The target is a YpoC-like domain-containing protein from Bacillaceae, and the binder is a nanobody of 118 residues. Both chains are numbered sequentially from their first residue.

Target sequence: MELHVPFALDHPFFHELIKSPLVITADITLFSNEISHYSGRGGKRPWNEPRQSVQSLYSGWVGLEEEISEAFKKRDKSAIRASMRKGTGLFLHLLFWSNGQAVTLARFPDISGLTVKPANCGERIQFLVDRPELFHSFIQLRELMDEQYKHFLVNLTKKK

Starting nanobody: QVQLQESGGGLVQAGGSLRLSCAGSGRTSGLDKMAWFRQAPGKEREFVSSINLNDGITVYRDSVKGRFTIARDNAANAVYLQMNSLKPEDTAVYYCAARARDEPGMYWGQGTQVTVSS

Folding the sequences together gives this model.
């Protein structure tokens, strides 16, 4: 089977997740909406409705956090890498959709153009990709998720 | 070491309500999030709701939004899940879970059965 990944999503760390996508809800599957978007096909654009879509992404994180936690508890290196890839991908969706934008990896880890983001976000997401197997990376992922969701909620209350 | 104890499950007709409680004991000062999960027969365990113990932010599975409410008990170290407008598909064993800030695992209760008859 030949995998064709749009240029905007062509980062080796995430190829497996595009090949075997993570379903969050009936309407949200990681990267699937972006693939349709960057391929010029029609479809839903959840980043245009962030109030609903970001909440759904974070809800999916709570379940995934348990999966990652279990993998680390078992010291299962394969499960750790696979589940941390899912978590990092989910964070990227949370990050970009919070800013009303589709995910793009073309300038990864440069996200300086995003307004609603955690401090030092670029460095932190690069570290997750470089060392997904470390327990410290899991703690960082937890922090990024909680910080981003809190920033998003605060940003909503500042809007009219 | 944290122990979690659920209570409040039972049999209820569709449209009815139940309140689940989860009390924590032991070294609870390090907990920063508590959550409810559920598991129906033959299905995988699924997330229901969570509350961040530091800032009070709540999260709900889409299928329970507007029907379920998670909140802290004023007694501290406890949370409850108010379940309204119950449906047969809410039938499951409900588990309380808690996360400690600096630990990789989660603490789990033993579960409480909720059965919603049609």

The site is almost entirely helical. One stretch runs from Gln55 to Lys73 and a second from Phe135 to Leu153. Acidic residues (Glu65, Glu66, Glu70, Glu143, Asp146) share the surface with basic ones (Lys73, Arg142, Lys150), and greasy patches lie between them, notably around Val62 and around Phe72, Phe135 and Phe138. The nanobody covers this face with all three CDRs and part of its framework.

Every structure and every effect below is computed by a model, not measured, so real binding remains unknown. Each mutant is built on the incumbent, the best design so far, which at first is the starting nanobody.

## Mutant 1: K33H

The substitution is K33H, in CDR1. Outcome of K33H: it is predicted to destabilize the complex with the target. In the incumbent, the binder's Lys33 hydrogen-bonds to target Tyr58 and forms salt bridges with Glu65 and Asp146. His33 keeps only faint contact with Tyr58 and Asp146, although binder Phe37 now packs against Val62. A likely reason is charge: histidine is mostly neutral and answers two acids poorly. The incumbent stays.

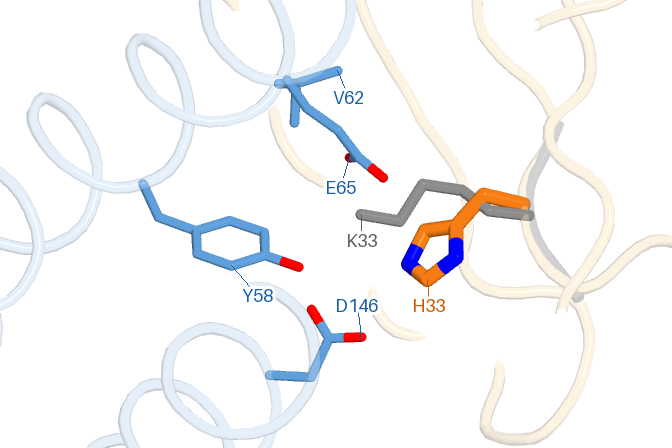
K33H in close-up, with the old side chain in gray, the new one in orange, and target residues Tyr58, Val62, Glu65 and Asp146 in blue. Dashes in these pictures mark polar contacts in a single prediction; the description keeps to bonds found in a majority of the models.

## Mutant 2: N52I with M106K

Two substitutions come together: N52I in CDR2 and M106K in CDR3. The pair likely makes the binder, by prediction, a looser one than the incumbent. Ile52 packs on target Asp146, where Asn52 has only slight contact, and Lys106 trades Met106's packing on Glu66 for a salt bridge. Elsewhere, though, binder Lys33 loses its salt bridges with Glu65 and Asp146, which may outweigh the new contacts. The two changes cannot be judged separately. The incumbent stays.

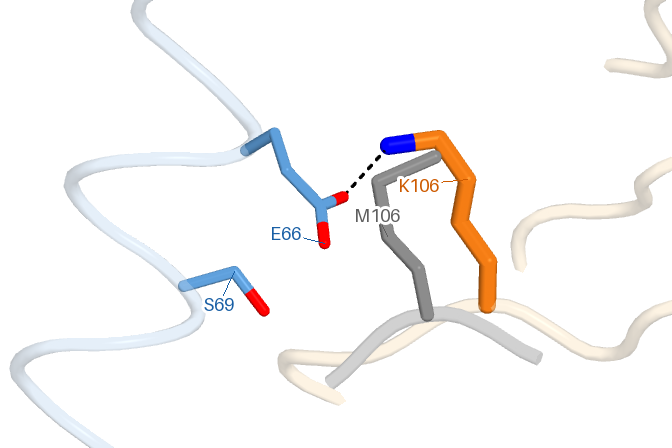
M106K in close-up, with target residues Glu66 and Ser69.

## Mutant 3: I57V with P104M

The substitutions are I57V in CDR2 and P104M in CDR3. The double variant is annotated, computationally, as affinity-lowering. Ile57 packs on target Tyr149, Lys150 and Leu153; the smaller Val57 loses Lys150. Met104 keeps the backbone hydrogen bond to Ser69 and the packing on Phe135, and adds Phe72 and Lys73. The contacts at 104 therefore grow while the prediction worsens. The shorter side chain at 57 is one possible cause, but nothing here isolates it. The incumbent stays.

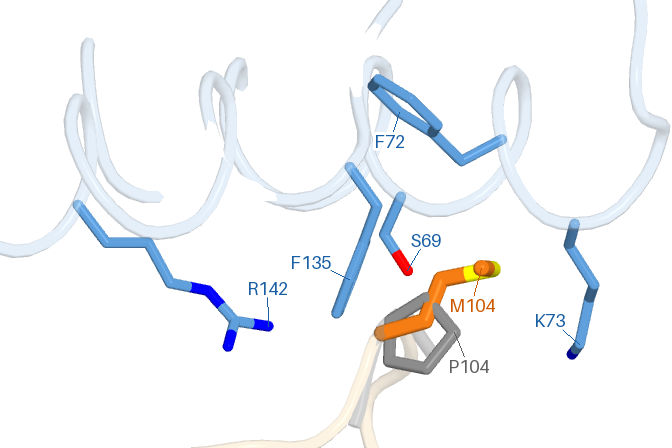
P104M in close-up, with target residues Ser69, Phe72, Lys73, Phe135 and Arg142.

## Mutant 4: K33R with D102L

The substitutions are K33R in CDR1 and D102L in CDR3. If both are applied to the binder, predicted binding goes up. Arg33 retains the salt bridge with target Glu65 and packs on Val62, while giving up Lys33's contacts with Tyr58 and Asp146. Leu102 sits at the edge, lightly touching Phe135 and Ile139, where Asp102 grazes only Phe135. Arginine preserves the positive charge facing Glu65, and leucine suits greasy neighbors better than aspartate does; either could contribute. This double mutant becomes the incumbent.

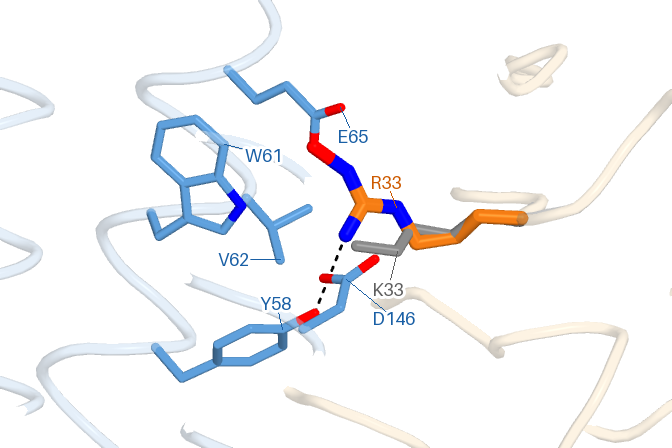
K33R in close-up, with target residues Tyr58, Trp61, Val62, Glu65 and Asp146.

## Mutant 5: R99H

The substitution is R99H, in CDR3. Once R99H is introduced, the interaction between binder and target is predicted to persist essentially unaltered. Arg99 forms salt bridges with target Glu65 and Asp146 and packs on Arg142 despite the like charge. His99 loses both salt bridges but hydrogen-bonds to Ser69 and Arg142. Around it, binder Arg33 picks up Asp146 and binder Asp32 pairs with Arg142, while the backbone hydrogen bond from Pro104 to Ser69 disappears. Gains and losses plausibly cancel. The incumbent stays.

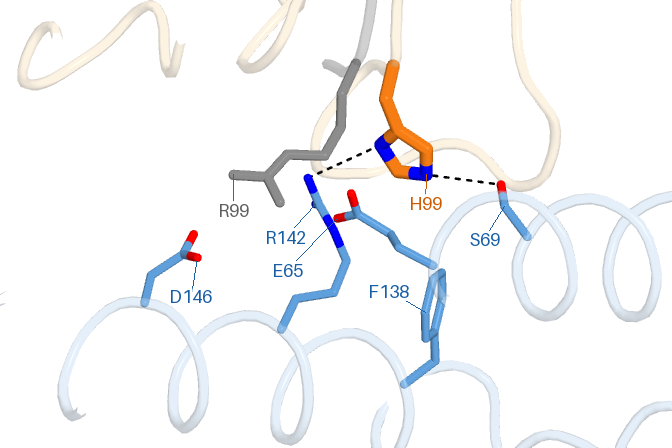
R99H in close-up, with target residues Glu65, Ser69, Phe138, Arg142 and Asp146.

## Mutant 6: D55F

The substitution is D55F, in CDR2. Outcome of D55F: it is expected to destabilize the complex with the target. Asp55 only lightly touches target Lys150, whereas Phe55 packs on it. Binder Arg33 also gains a salt bridge with Asp146, but binder Asp32 now lies near that same acid, and Arg101 loses its backbone hydrogen bond to Arg142. More contact does not help here, perhaps because phenylalanine removes a negative charge that suits the lysine. The incumbent stays.

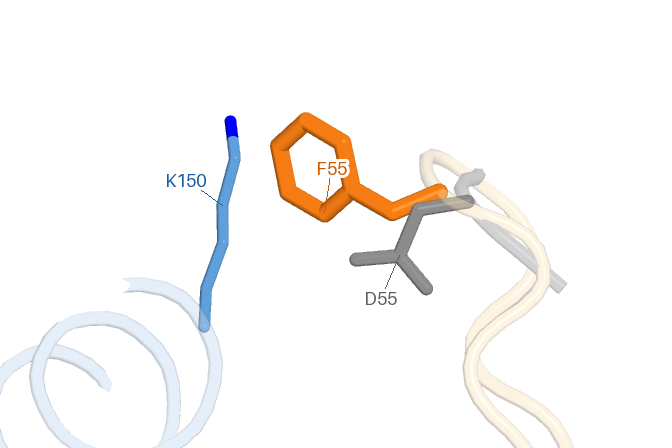
D55F in close-up, with target residue Lys150.

## Mutant 7: D55I

The substitution is D55I, at the same CDR2 position. D55I likely makes the binder, in the model's estimate, a much looser one than the incumbent. Ile55 touches target Lys150 as lightly as Asp55 does, and binder Asp62 loses its hydrogen bond to Ser56. Here too the negative charge beside the lysine is gone, which is a reasonable inference for the drop, though the contacts alone do not account for its size. The incumbent stays.

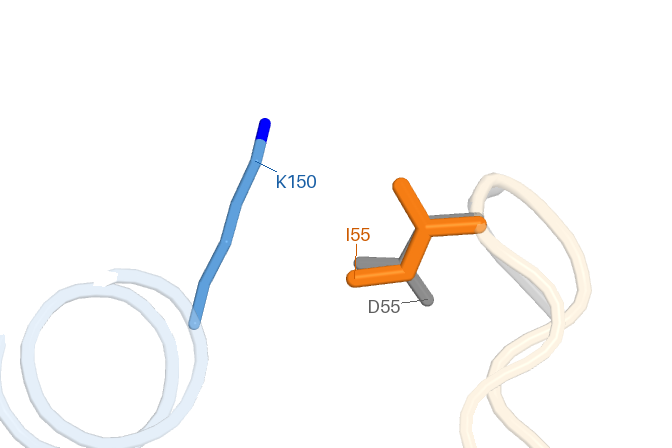
D55I in close-up, with target residue Lys150.

## Mutant 8: L102M

The substitution is L102M, in CDR3. Variant L102M is annotated, by prediction, as affinity-preserving. Leu102 brushes target Phe135 and Ile139, and Met102 does the same. Both side chains are nonpolar and similar in size, so a near-neutral exchange at this lightly used edge is unsurprising. The incumbent stays.

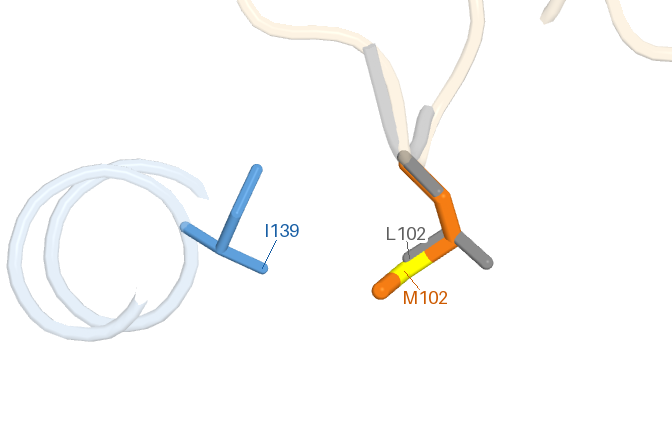
L102M in close-up, with target residue Ile139.

## Mutant 9: I57Q

The substitution is I57Q, in CDR2. If I57Q is applied to the binder, predicted binding goes down sharply. Ile57 packs on target Tyr149, Lys150 and Leu153; Gln57 keeps Tyr149 and Leu153 but loses Lys150. Binder Arg33 also lets go of Val62 and Glu65, while Pro104 gains a backbone hydrogen bond to Arg142. The likely problem is polarity: glutamine's amide fits a packing position poorly. The incumbent stays.

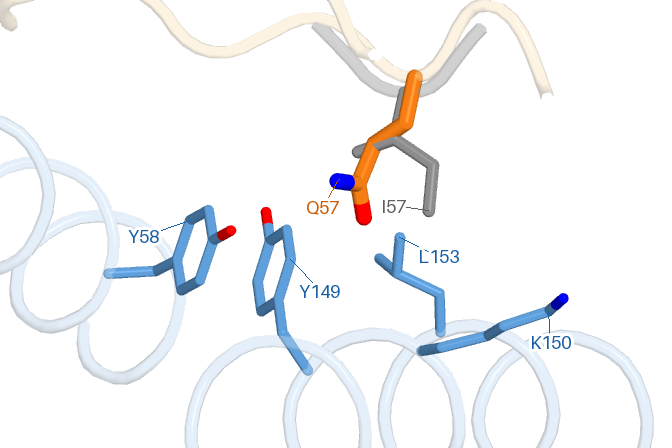
I57Q in close-up, with target residues Tyr58, Tyr149, Lys150 and Leu153.

## Mutant 10: D55Y with G105P

The substitutions are D55Y in CDR2 and G105P in CDR3. Once the two are introduced, the interaction between binder and target is predicted to weaken. Tyr55 packs on target Lys150, and Pro105 touches Ser69 as faintly as Gly105 does. Pro104 gains a backbone hydrogen bond to Arg142 as Arg101 loses its own. As with D55F, an aromatic ring gains contact with the lysine but gives up the negative charge, a plausible cost. The share owed to proline is unknown. The incumbent stays.

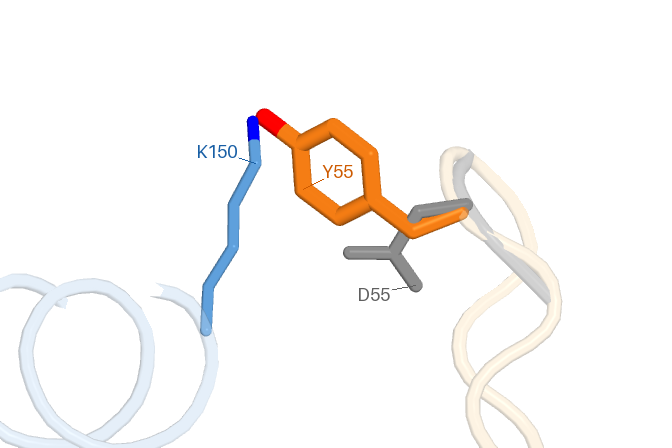
D55Y in close-up, with target residue Lys150.

## Mutant 11: P104V with M106L

The substitutions are P104V and M106L, both in CDR3. Outcome of the pair: it is predicted to stabilize the complex with the target. Val104 keeps the backbone hydrogen bond to target Ser69 and packs on Ser69, Phe135 and Phe138, where Pro104 packs on Phe135 alone. Leu106 stays packed on Glu66, as Met106 is. The wider nonpolar contact at 104 is the visible gain, though the pair is not separated. This double mutant becomes the incumbent.

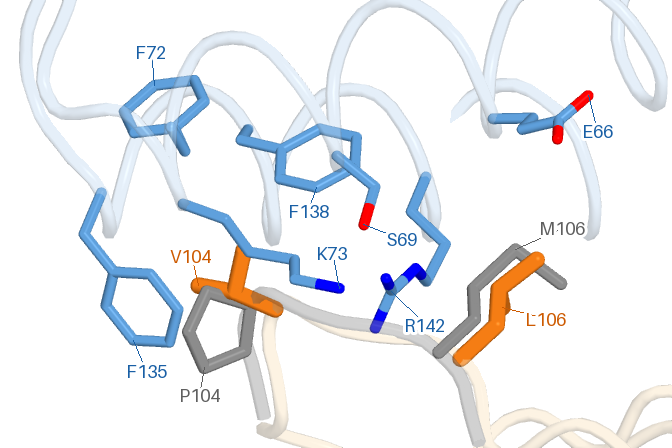
P104V and M106L in close-up, with target residues Glu66, Ser69, Phe72, Lys73, Phe135, Phe138 and Arg142.

## Mutant 12: D55Y with V104I

The substitutions are D55Y in CDR2 and V104I in CDR3. Together they likely make the binder, as modelled, a far looser one than the incumbent. Tyr55 packs on target Asp146 and Lys150. Ile104 gains Lys73 but loses Phe138 and the backbone hydrogen bond to Ser69. Further off, binder Arg45 drops its salt bridge with Glu66, Phe47 leaves Ser59 and Ile57 leaves Leu153. These scattered losses fit the result, but neither substitution can be blamed alone. The incumbent stays.

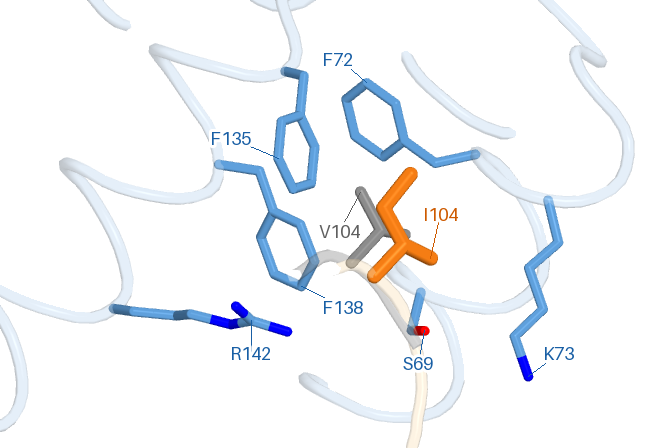
V104I in close-up, with target residues Ser69, Phe72, Lys73, Phe135, Phe138 and Arg142.

## Mutant 13: G105L

The substitution is G105L, in CDR3. Variant G105L is annotated, by prediction, as affinity-enhancing. Gly105 barely reaches target Ser69 and Lys73; Leu105 packs on Lys73. Binder Arg45 gains a salt bridge with Glu70, Tyr60 a backbone hydrogen bond to Ser59, and Val104 contact with Ile139, against the loss of Arg101's salt bridge with Glu143. Glycine has no side chain to offer, so leucine plausibly fills unused space. This mutant becomes the incumbent.

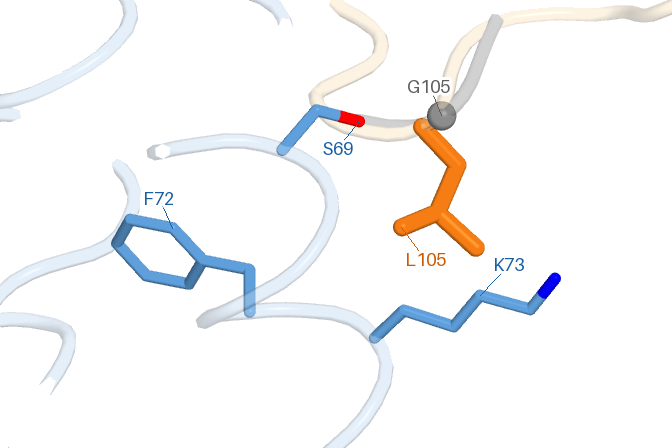
G105L in close-up, with target residues Ser69, Phe72 and Lys73.

## Mutant 14: S50N with L105A

The substitutions are S50N in CDR2 and L105A in CDR3. If both are applied to the binder, predicted binding goes down by a large margin. Asn50 packs on target Val62, which Ser50 only grazes. Ala105 loses Lys73 and just touches Ser69. Binder Arg33 exchanges Glu65 for Tyr58 and Asp146, Arg101 regains Glu143, and both Arg45's salt bridge with Glu70 and Tyr60's backbone hydrogen bond vanish. Alanine's small size may forfeit what leucine supplies, but S50N could matter as well. The incumbent stays.

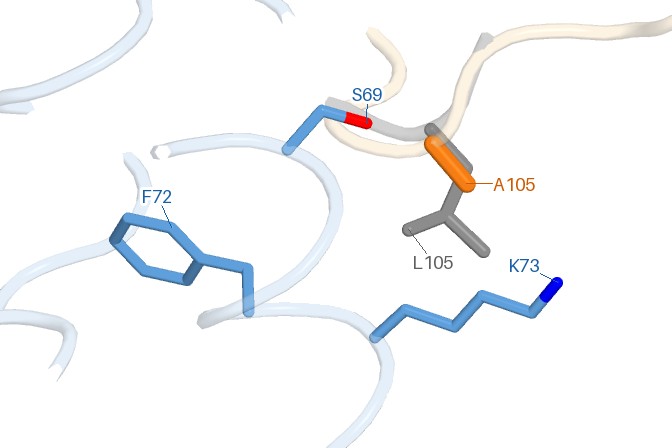
L105A in close-up, with target residues Ser69, Phe72 and Lys73.

## Mutant 15: R99Q with V104I

The substitutions are R99Q and V104I, both in CDR3. Once they are introduced, the interaction between binder and target is predicted to weaken greatly. Gln99 replaces Arg99's salt bridges to target Glu65 and Asp146 with hydrogen bonds to Glu65 and Arg142. Ile104 keeps all of Val104's contacts. Binder Arg33 gains Tyr58 and Asp146, but Arg45 loses Glu70 and Leu106 loses its backbone hydrogen bond to Ser69. The missing charge at 99 is a plausible contributor, not an isolated one. The incumbent stays.

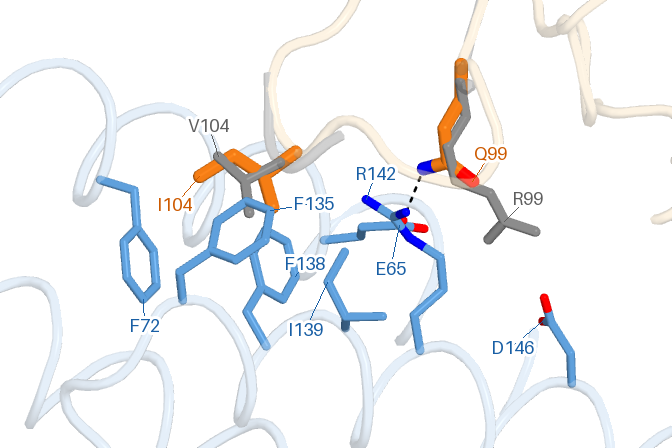
V104I and R99Q in close-up, with target residues Glu65, Phe72, Phe135, Phe138, Ile139, Arg142 and Asp146.

## The final design

The best design is the G105L mutant, which carries K33R, D102L, P104V, G105L and M106L. It is predicted to be far better than the starting nanobody.

Final nanobody: QVQLQESGGGLVQAGGSLRLSCAGSGRTSGLDRMAWFRQAPGKEREFVSSINLNDGITVYRDSVKGRFTIARDNAANAVYLQMNSLKPEDTAVYYCAARARLEVLLYWGQGTQVTVSS

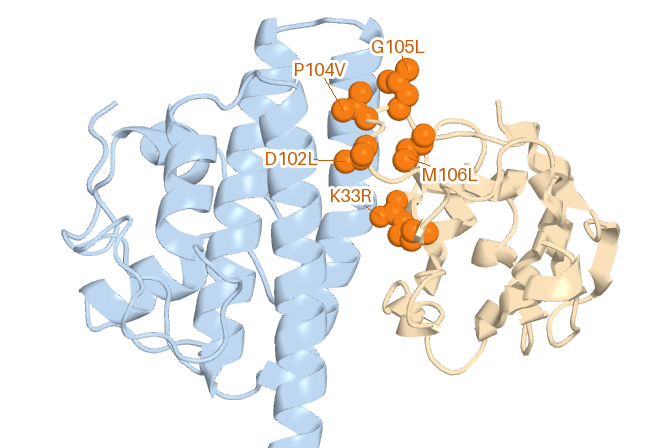
The whole final complex, with the target in pale blue, the binder in pale orange, and the side chains that differ from the start as orange spheres.

## What this target wants from a binder

The predictions favor a positive side chain at binder position 33, facing target Glu65: histidine fares worse, while arginine appears in an improved pair. At 99, arginine's salt bridges with Glu65 and Asp146 look useful but not irreplaceable, since histidine holds level; glutamine falls only in company with V104I.

At 57, the predictions favor isoleucine against Tyr149, Lys150 and Leu153. Glutamine is strongly disfavored, and valine is doubtful because it is tested only alongside P104M. At 55, they favor keeping aspartate near Lys150. Phenylalanine and isoleucine both lose ground alone, and tyrosine does so in two pairs, even where contact increases.

In CDR3, the predictions favor nonpolar side chains of the right size. Leucine at 105, packed on Lys73, is the clearest case, improving on glycine by itself. Valine at 104 suits the patch around Phe72, Phe135, Phe138 and Ile139, whereas methionine and isoleucine there appear only in losing pairs. Position 102 accepts leucine or methionine alike, and leucine at 106 sits well on Glu66, though its own effect is never isolated.

What to avoid, on these predictions, is losing charge opposite the acids, putting a polar group at 57, or replacing Asp55 simply to gain contact. More contact is not, by itself, a better predicted interface.